The binder covers a patch of a DUF1652 domain-containing protein from the Pseudomonas syringae group, where a methionine-rich helical face lies beside a strand. The binder is a nanobody, and both chains are numbered sequentially, with no antibody numbering scheme.

Target: MYSKPDLQRVLETAFLPSRCECVIAGETFSVKLFNPESGDIELYVTGMPLSDLASSRSIAHLVLSLREQRDLMAKMELSMRRLA

Starting nanobody: EVQLLESGGGLVQAGDSLRLSCAASGRRSVIPTWGWFRQAPGKEREFVAAINVIGRITYYADSVKGRFTISRDNAKNTVYLQMNSLKPEDTAIYYCAATDAVSYGDPDSESVYDYWGQGTQVTVSS

Folding the sequences together gives this model.
Amino acid sequence: MYSKPDLQRVLETAFLPSRCECVIAGETFSVKLFNPESGDIELYVTGMPLSDLASSRSIAHLVLSLREQRDLMAKMELSMRRLA
Amino acid sequence: EVQLLESGGGLVQAGDSLRLSCAASGRRSVIPTWGWFRQAPGKEREFVAAINVIGRITYYADSVKGRFTISRDNAKNTVYLQMNSLKPEDTAIYYCAATDAVSYGDPDSESVYDYWGQGTQVTVSS
Repeated sequence: MYSKPDLQRVLETAFLPSRCECVIAGETFSVKLFNPESGDIELYVTGMPLSDLASSRSIAHLVLSLREQRDLMAKMELSMRRLA
Repeated sequence: EVQLLESGGGLVQAGDSLRLSCAASGRRSVIPTWGWFRQAPGKEREFVAAINVIGRITYYADSVKGRFTISRDNAKNTVYLQMNSLKPEDTAIYYCAATDAVSYGDPDSESVYDYWGQGTQVTVSS
């Protein structure tokens, strides 16, 4: 079982250059990704089950999923700017 | 910050349909998770439906499944609740709610949501 500091360290390096804040609370966790230049939030996800952090395999799947979600949020933000 | 404004409420007959809308204004352009709640007189506020920005509809209360449909228009930063086959039991003040997070937890908890509208009255006569 990974410790909280080890899990946080793994996640913090997984999204570079985005800065990552990971919080574990009870049986769930949250991840917040920040743009390193502007400090704006790129993605904020909550309520994820701790089972996603139980193994290297599950962590790898989580990281890929969160990167995909970050990219989708960026595309949606750009689309809204064009229509505004 | 984010301000939510509901519209579309009214008085209708049982069996009728209504569509509720809720628009967000403020600095944030994309709302990651929307929810609808309702409160009937003398009852606790209860969950109706939720939708997140990335996925399909994630949850409906059992009492509304098959009759209500939540949808969103990200370009207008607006969420909708299409209410079909309305019953007198659906009479309530309907609140839209929003959060800055994509919520994968149980979205039927009020504590998930940071922003709330003032509510719109829906009255269904028998």

At the outset, the binder's CDR3 meets target Y44, V45 and T46 on the strand and reaches Q69 on the helix. CDR1, CDR2 and framework residue N77 cover the helical face from target Q69 to M80.

Every structure and outcome here is computed, from an assessment of the modelled interface, and none is measured. Each mutant is built on the reference, the best design so far. Changes always refer to the binder, and the residues they touch belong to the target.

What does S29N/Y104D do? S29 in CDR1 only brushes E77 and M80. Y104 in CDR3 packs against V45 and Q69, hydrogen-bonds to Q69, and pairs its backbone with that of T46.

Prediction: Affinity is lower, and the mutant has no reliable pose. Replacing a well-connected ring with a short, charged side chain is a plausible cause, but S29N may contribute. The starting design remains the reference.

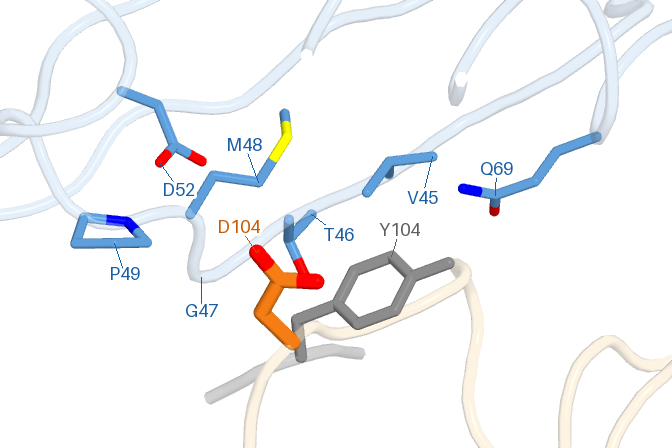
Y104D near target V45, T46 and Q69, with the old side chain in gray, the new one in orange and target residues in blue. These views use one predicted model apiece and draw its polar contacts as dashes; only those that persist from model to model count as bonds in the text.

How about V102A/Y104F? V102 in CDR3 forms backbone hydrogen bonds with Y44 and T46, while Y104 lays its ring against V45 and Q69.

Prediction: The modelled interaction gets much weaker, and the binder's placement is uncertain. Alanine offers less nonpolar surface and phenylalanine lacks the hydroxyl; either loss could matter.

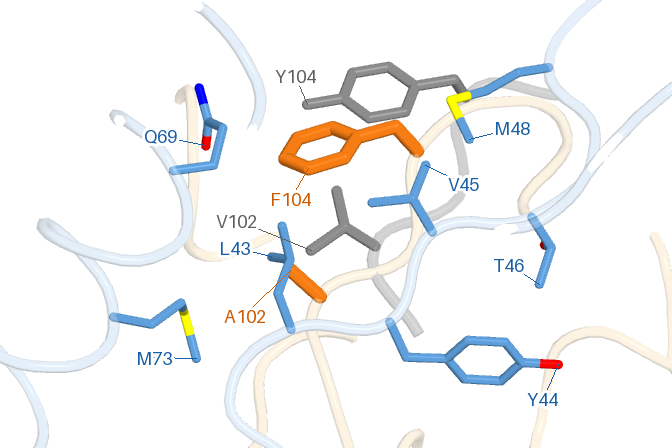
V102A/Y104F near target Y44, V45, T46 and Q69.

Suppose the same strand-binding positions become V102M/Y104Q, both with flexible side chains. What follows?

Prediction: This pair is expected to hurt, and no trustworthy pose emerges. Flexible side chains may be harder to hold against the strand, though the two effects cannot be separated.

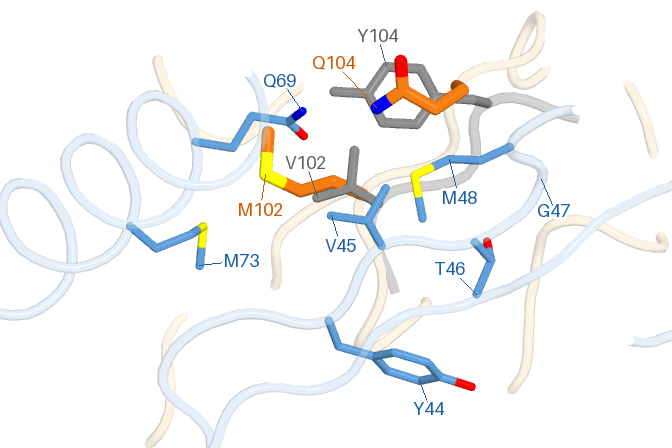
V102M/Y104Q near target Y44, V45, T46 and Q69.

What about V102L alone, which adds a carbon to the residue whose backbone pairs with Y44 and T46?

Prediction: Affinity is higher, and this mutant becomes the reference. L102 keeps the backbone bonds and now packs against V45, probably thanks to its longer reach. Elsewhere, binder I54 gains contact with M73 and binder D106 hydrogen-bonds to T46.

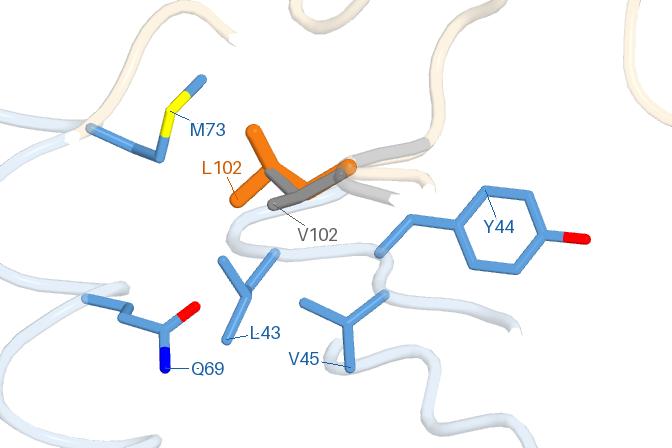
V102L near target L43, Y44 and V45.

I54 in CDR2 rests on Q69, L72 and M73 of the helix. How does I54F fare?

Prediction: It is inferior by the score, with no dependable pose. Phenylalanine is also hydrophobic, so its broad, rigid shape may be the difficulty.

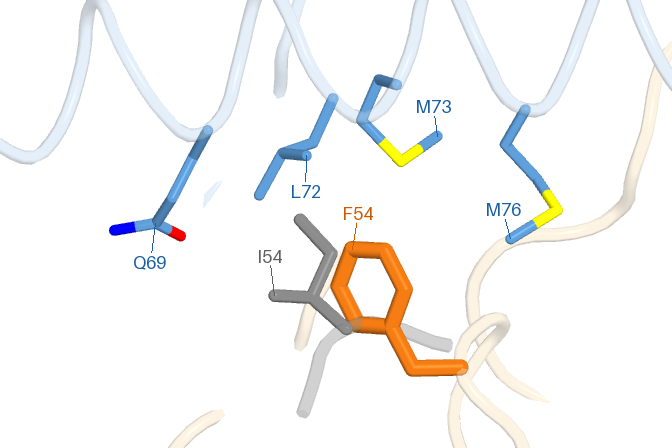
I54F near target Q69, L72, M73 and M76.

V30 in CDR1 packs against E77 and M80. What happens with V30N, similar in size but polar?

Prediction: Affinity is far lower, and the model cannot place the binder with confidence. An amide probably suits this methionine-rich surface poorly, since it must shed water and finds few bonding partners.

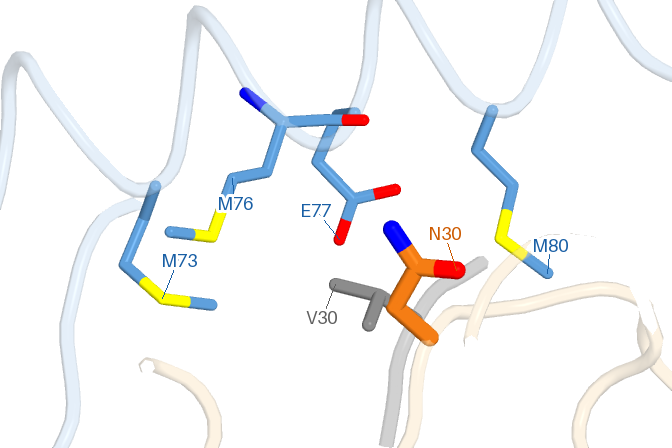
V30N, overlaid on the reference pose, near target M73, M76, E77 and M80.

Next door, S29 just grazes E77 and M80. What does the large ring of S29F bring?

Prediction: The change is expected to hurt badly, and the binding pose is unresolved. The serine's faint contacts do not explain this; its small size may matter to the shape of the loop.

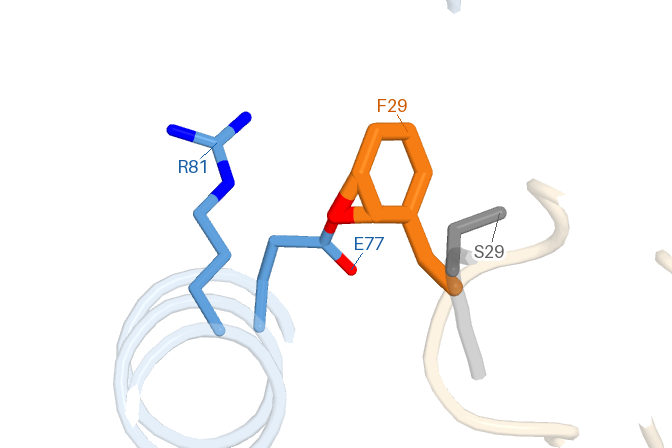
S29F near target E77 and R81.

Now take I54L/L102S. I54 touches Q69, L72 and M73, and L102 packs on V45 while bonding to the strand's backbone. Which way does it go?

Prediction: The mutant is far inferior by the score and lacks a reliable pose. Serine gives up nonpolar bulk at the strand, and leucine shifts the branch point at the helix. Either could be responsible.

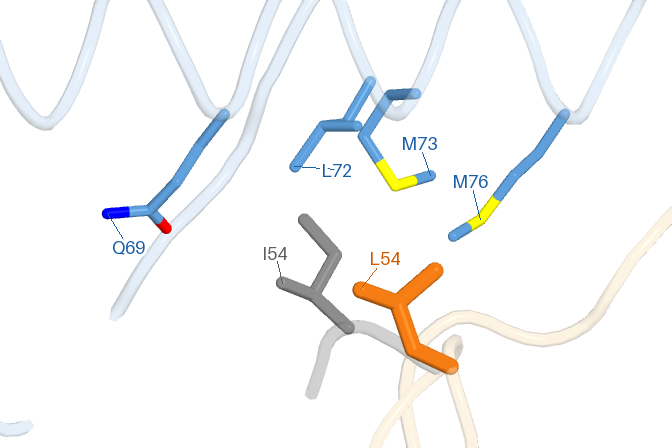
I54L from I54L/L102S, overlaid on the reference pose, near target Q69, L72, M73 and M76.

A101 in CDR3 lies against Y44. What is the effect of A101P?

Prediction: The modelled interaction gets much weaker, leaving the pose in doubt. Proline restricts the backbone, which may disturb the neighbouring bonds between binder L102 and the strand.

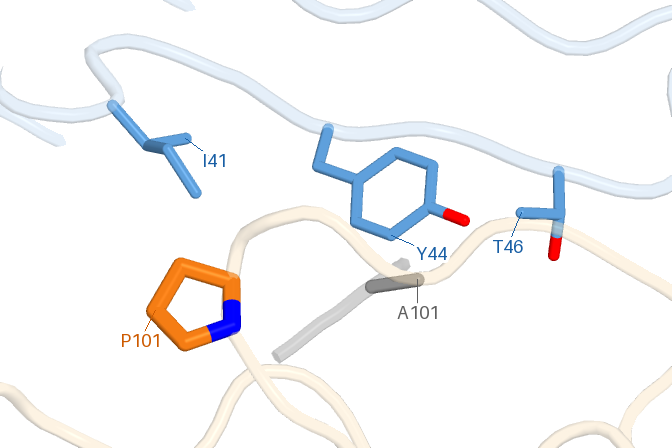
A101P, overlaid on the reference pose, near target I41, Y44 and T46.

Y104 spans strand and helix, touching V45, T46 and Q69. How does the smaller ring of Y104H compare?

Prediction: Affinity is lower. H104 keeps the V45 packing and the backbone bond to T46 but loses Q69 altogether, and binder G105 loses its backbone bond to G47. Histidine seems too short to reach the helix.

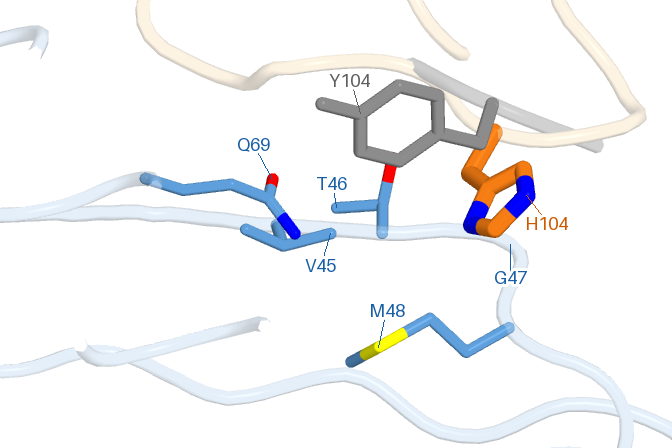
Y104H near target V45, T46, G47 and Q69.

L102 packs on V45 and pairs with Y44 and T46. What if L102R puts a long, charged side chain there?

Prediction: This is expected to hurt severely, and no convincing pose is found. The backbone could in principle make the same bonds, so length or charge beside nonpolar V45 is the likely problem.

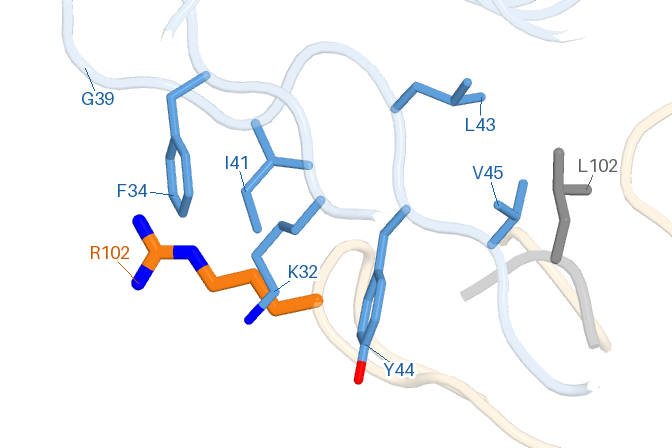
L102R, overlaid on the reference pose, near target F34, L43, Y44 and V45.

D106 in CDR3 packs against T46 and hydrogen-bonds to it. What comes of D106Y?

Prediction: Affinity is much lower, and the arrangement of the complex is uncertain. The ring may crowd the strand or reshape the loop, in addition to removing the carboxylate.

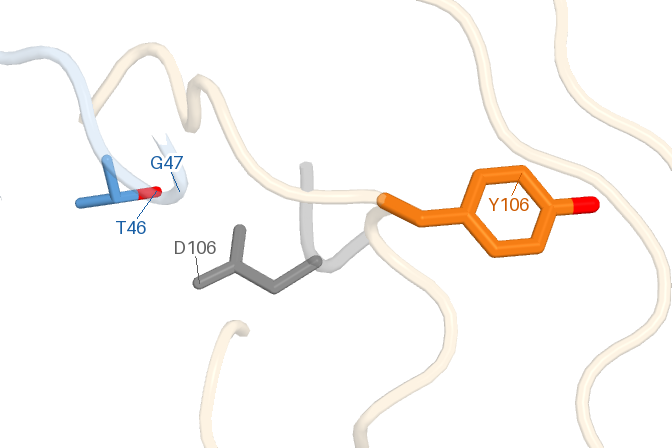
D106Y, overlaid on the reference pose, near target T46 and G47.

G105 in CDR3 has no side chain and makes a backbone hydrogen bond with G47. What does G105Y do?

Prediction: The modelled interaction gets stronger, and G105Y joins V102L in the reference. Y105 packs on G47, M48 and P49. The G47 bond goes, as do the bonds to T46 from binder D106 and the Y104 backbone, so the new packing apparently outweighs them.

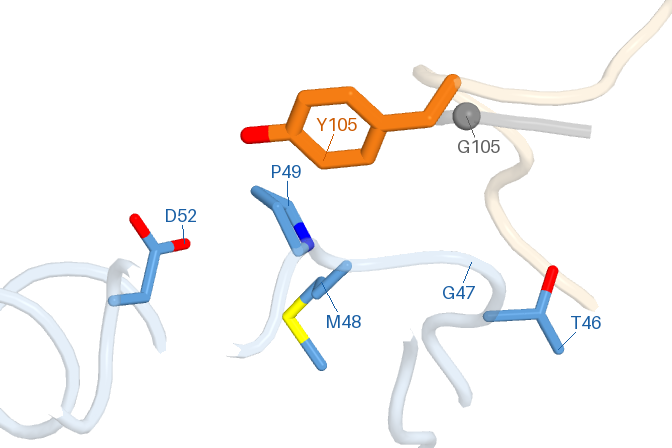
G105Y near target G47, M48 and P49.

G55 in CDR2 has no steady contact with the target, while L102 pairs with the strand and touches V45. What happens with G55R/L102V, which also restores the original valine?

Prediction: The mutant is far superior by the score and becomes the reference. R55 has no lasting contact either, and V102 keeps both the backbone bonds and the V45 packing. Binder V30 gains M73 and M76, and Y104 regains its backbone bond to T46. Some packing is lost: V53 on M73, Y104 on Q69 and Y105 on M48. The binder seems to settle differently, but these contacts do not show which change is responsible.

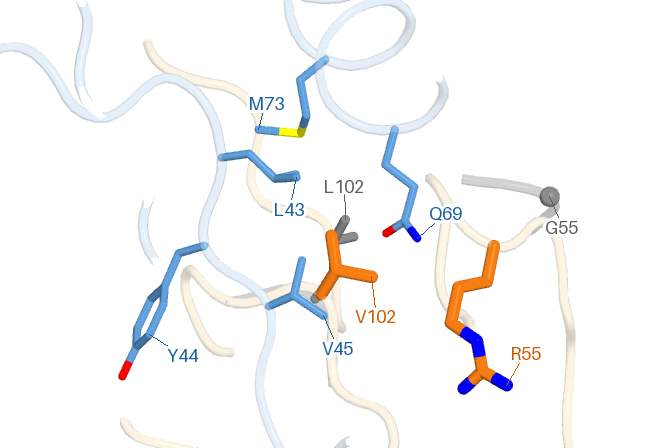
L102V from G55R/L102V, near target L43, Y44 and V45.

Y104 now packs on V45, G47 and M48, bonds to the T46 backbone and still hydrogen-bonds to Q69. How does Y104T, with a hydroxyl on a short side chain, fare?

Prediction: Affinity is far lower. T104 hydrogen-bonds to T46 but loses the ring's packing and Q69. Binder V102 loses V45 and its T46 bond, and A101 loses T46. New contacts with L43, M73 and M76 do not compensate, suggesting that the tyrosine helps seat the whole loop.

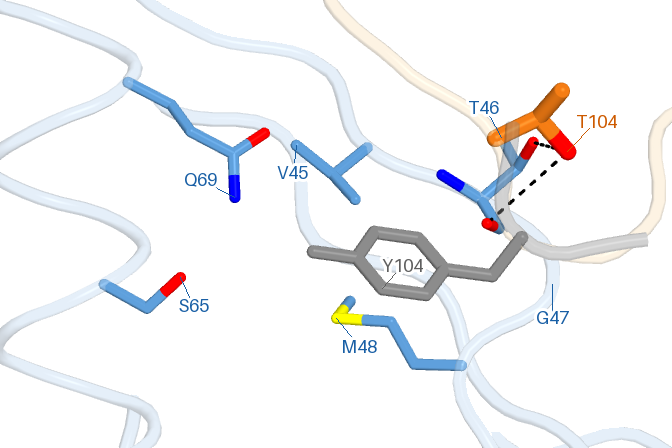
Y104T near target V45, T46, M48 and Q69.

P32 in CDR1 lightly touches M73, and S103 in CDR3 skims T46. What do the larger side chains of P32R/S103I offer?

Prediction: Together they are expected to hurt greatly. R32 packs on M73 and forms a salt bridge with E77, I103 packs on T46, and binder V53 and Y105 gain packing. However, V30 loses M73, A101 loses T46 and Y104 loses G47. The contacts do not readily explain so large a drop; losing the proline's rigidity is one possibility.

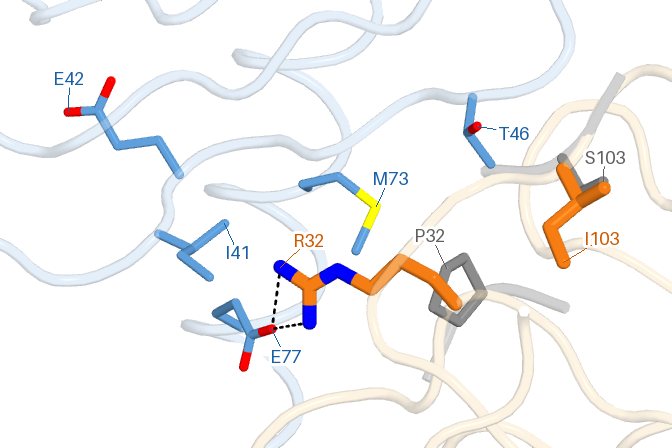
P32R/S103I near target T46, M73 and E77.

Consider Y104R, which replaces the ring lying on V45, G47 and M48 and bonding to Q69 with a long hydrogen-bond donor. What results?

Prediction: The modelled interaction gets weaker. R104 keeps the T46 backbone bond and G47 packing but loses V45, M48 and Q69. Length alone apparently cannot replace a flat ring with a well-placed hydroxyl.

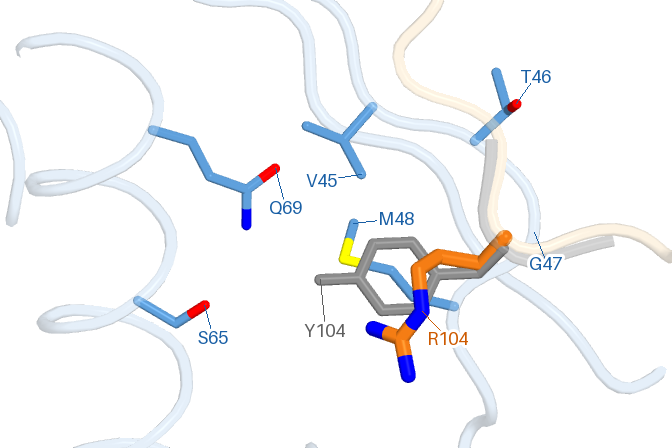
Y104R near target V45, G47, M48 and Q69.

V30 packs on M73, M76 and E77, and I54 on Q69, L72 and M73. What if V30L/I54V lengthens one and shortens the other?

Prediction: The pair is inferior by the score. L30 trades M73 for M80 and adds a backbone hydrogen bond to E77, while V54 trades Q69 for M76. Both shift their contacts along the helix, perhaps to a poorer fit, though neither change can be singled out.

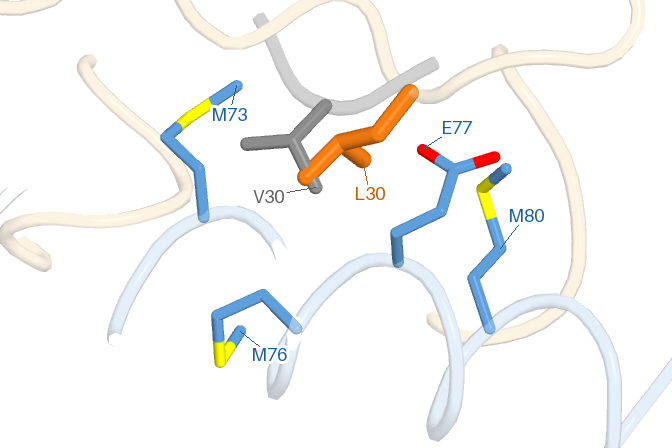
V30L from V30L/I54V, near target M73, M76, E77 and M80.

The best design overall therefore differs from the start by G55R/G105Y, with valine back at position 102. Its predicted affinity is far higher than the starting design's, and its interface is modelled with confidence.

Final nanobody: EVQLLESGGGLVQAGDSLRLSCAASGRRSVIPTWGWFRQAPGKEREFVAAINVIRRITYYADSVKGRFTISRDNAKNTVYLQMNSLKPEDTAIYYCAATDAVSYYDPDSESVYDYWGQGTQVTVSS

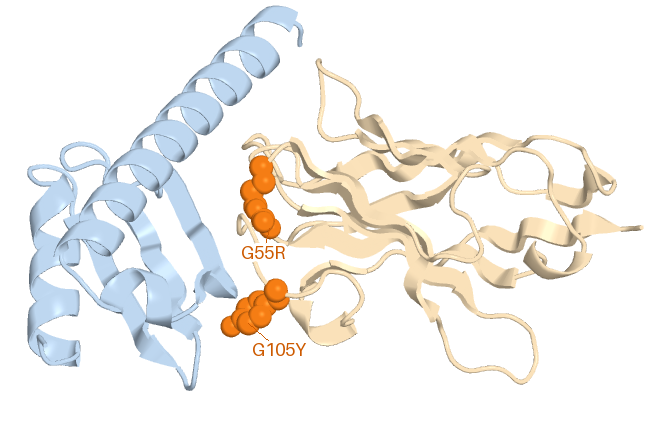
The whole final complex, with the target in pale blue, the binder in pale orange and the side chains changed by G55R/G105Y as orange spheres.

What, then, does this target want? Along the strand, the predictions favor a small alanine at binder position 101 and a branched, nonpolar valine or leucine at 102, whose backbone pairs with target Y44 and T46. They favor tyrosine at 104, linking the strand to Q69, and another at 105, which in the final design packs on target T28, T46 and G47 and hydrogen-bonds to T28.

On the helix, they favor compact hydrophobic side chains, with binder V30, V53 and I54 covering target Q69 through E77, and framework N77 and A75 touching M80 and L83. Binder R55 belongs to the best design, but its own contribution is unknown.

The predictions argue against replacing binder Y104, and against proline at 101, arginine at 102, asparagine at 30 and bulky rings at 29, 54 or 106. An added salt bridge or hydrogen bond is no guarantee of higher predicted affinity, so judge each change by how strand and helix are held together.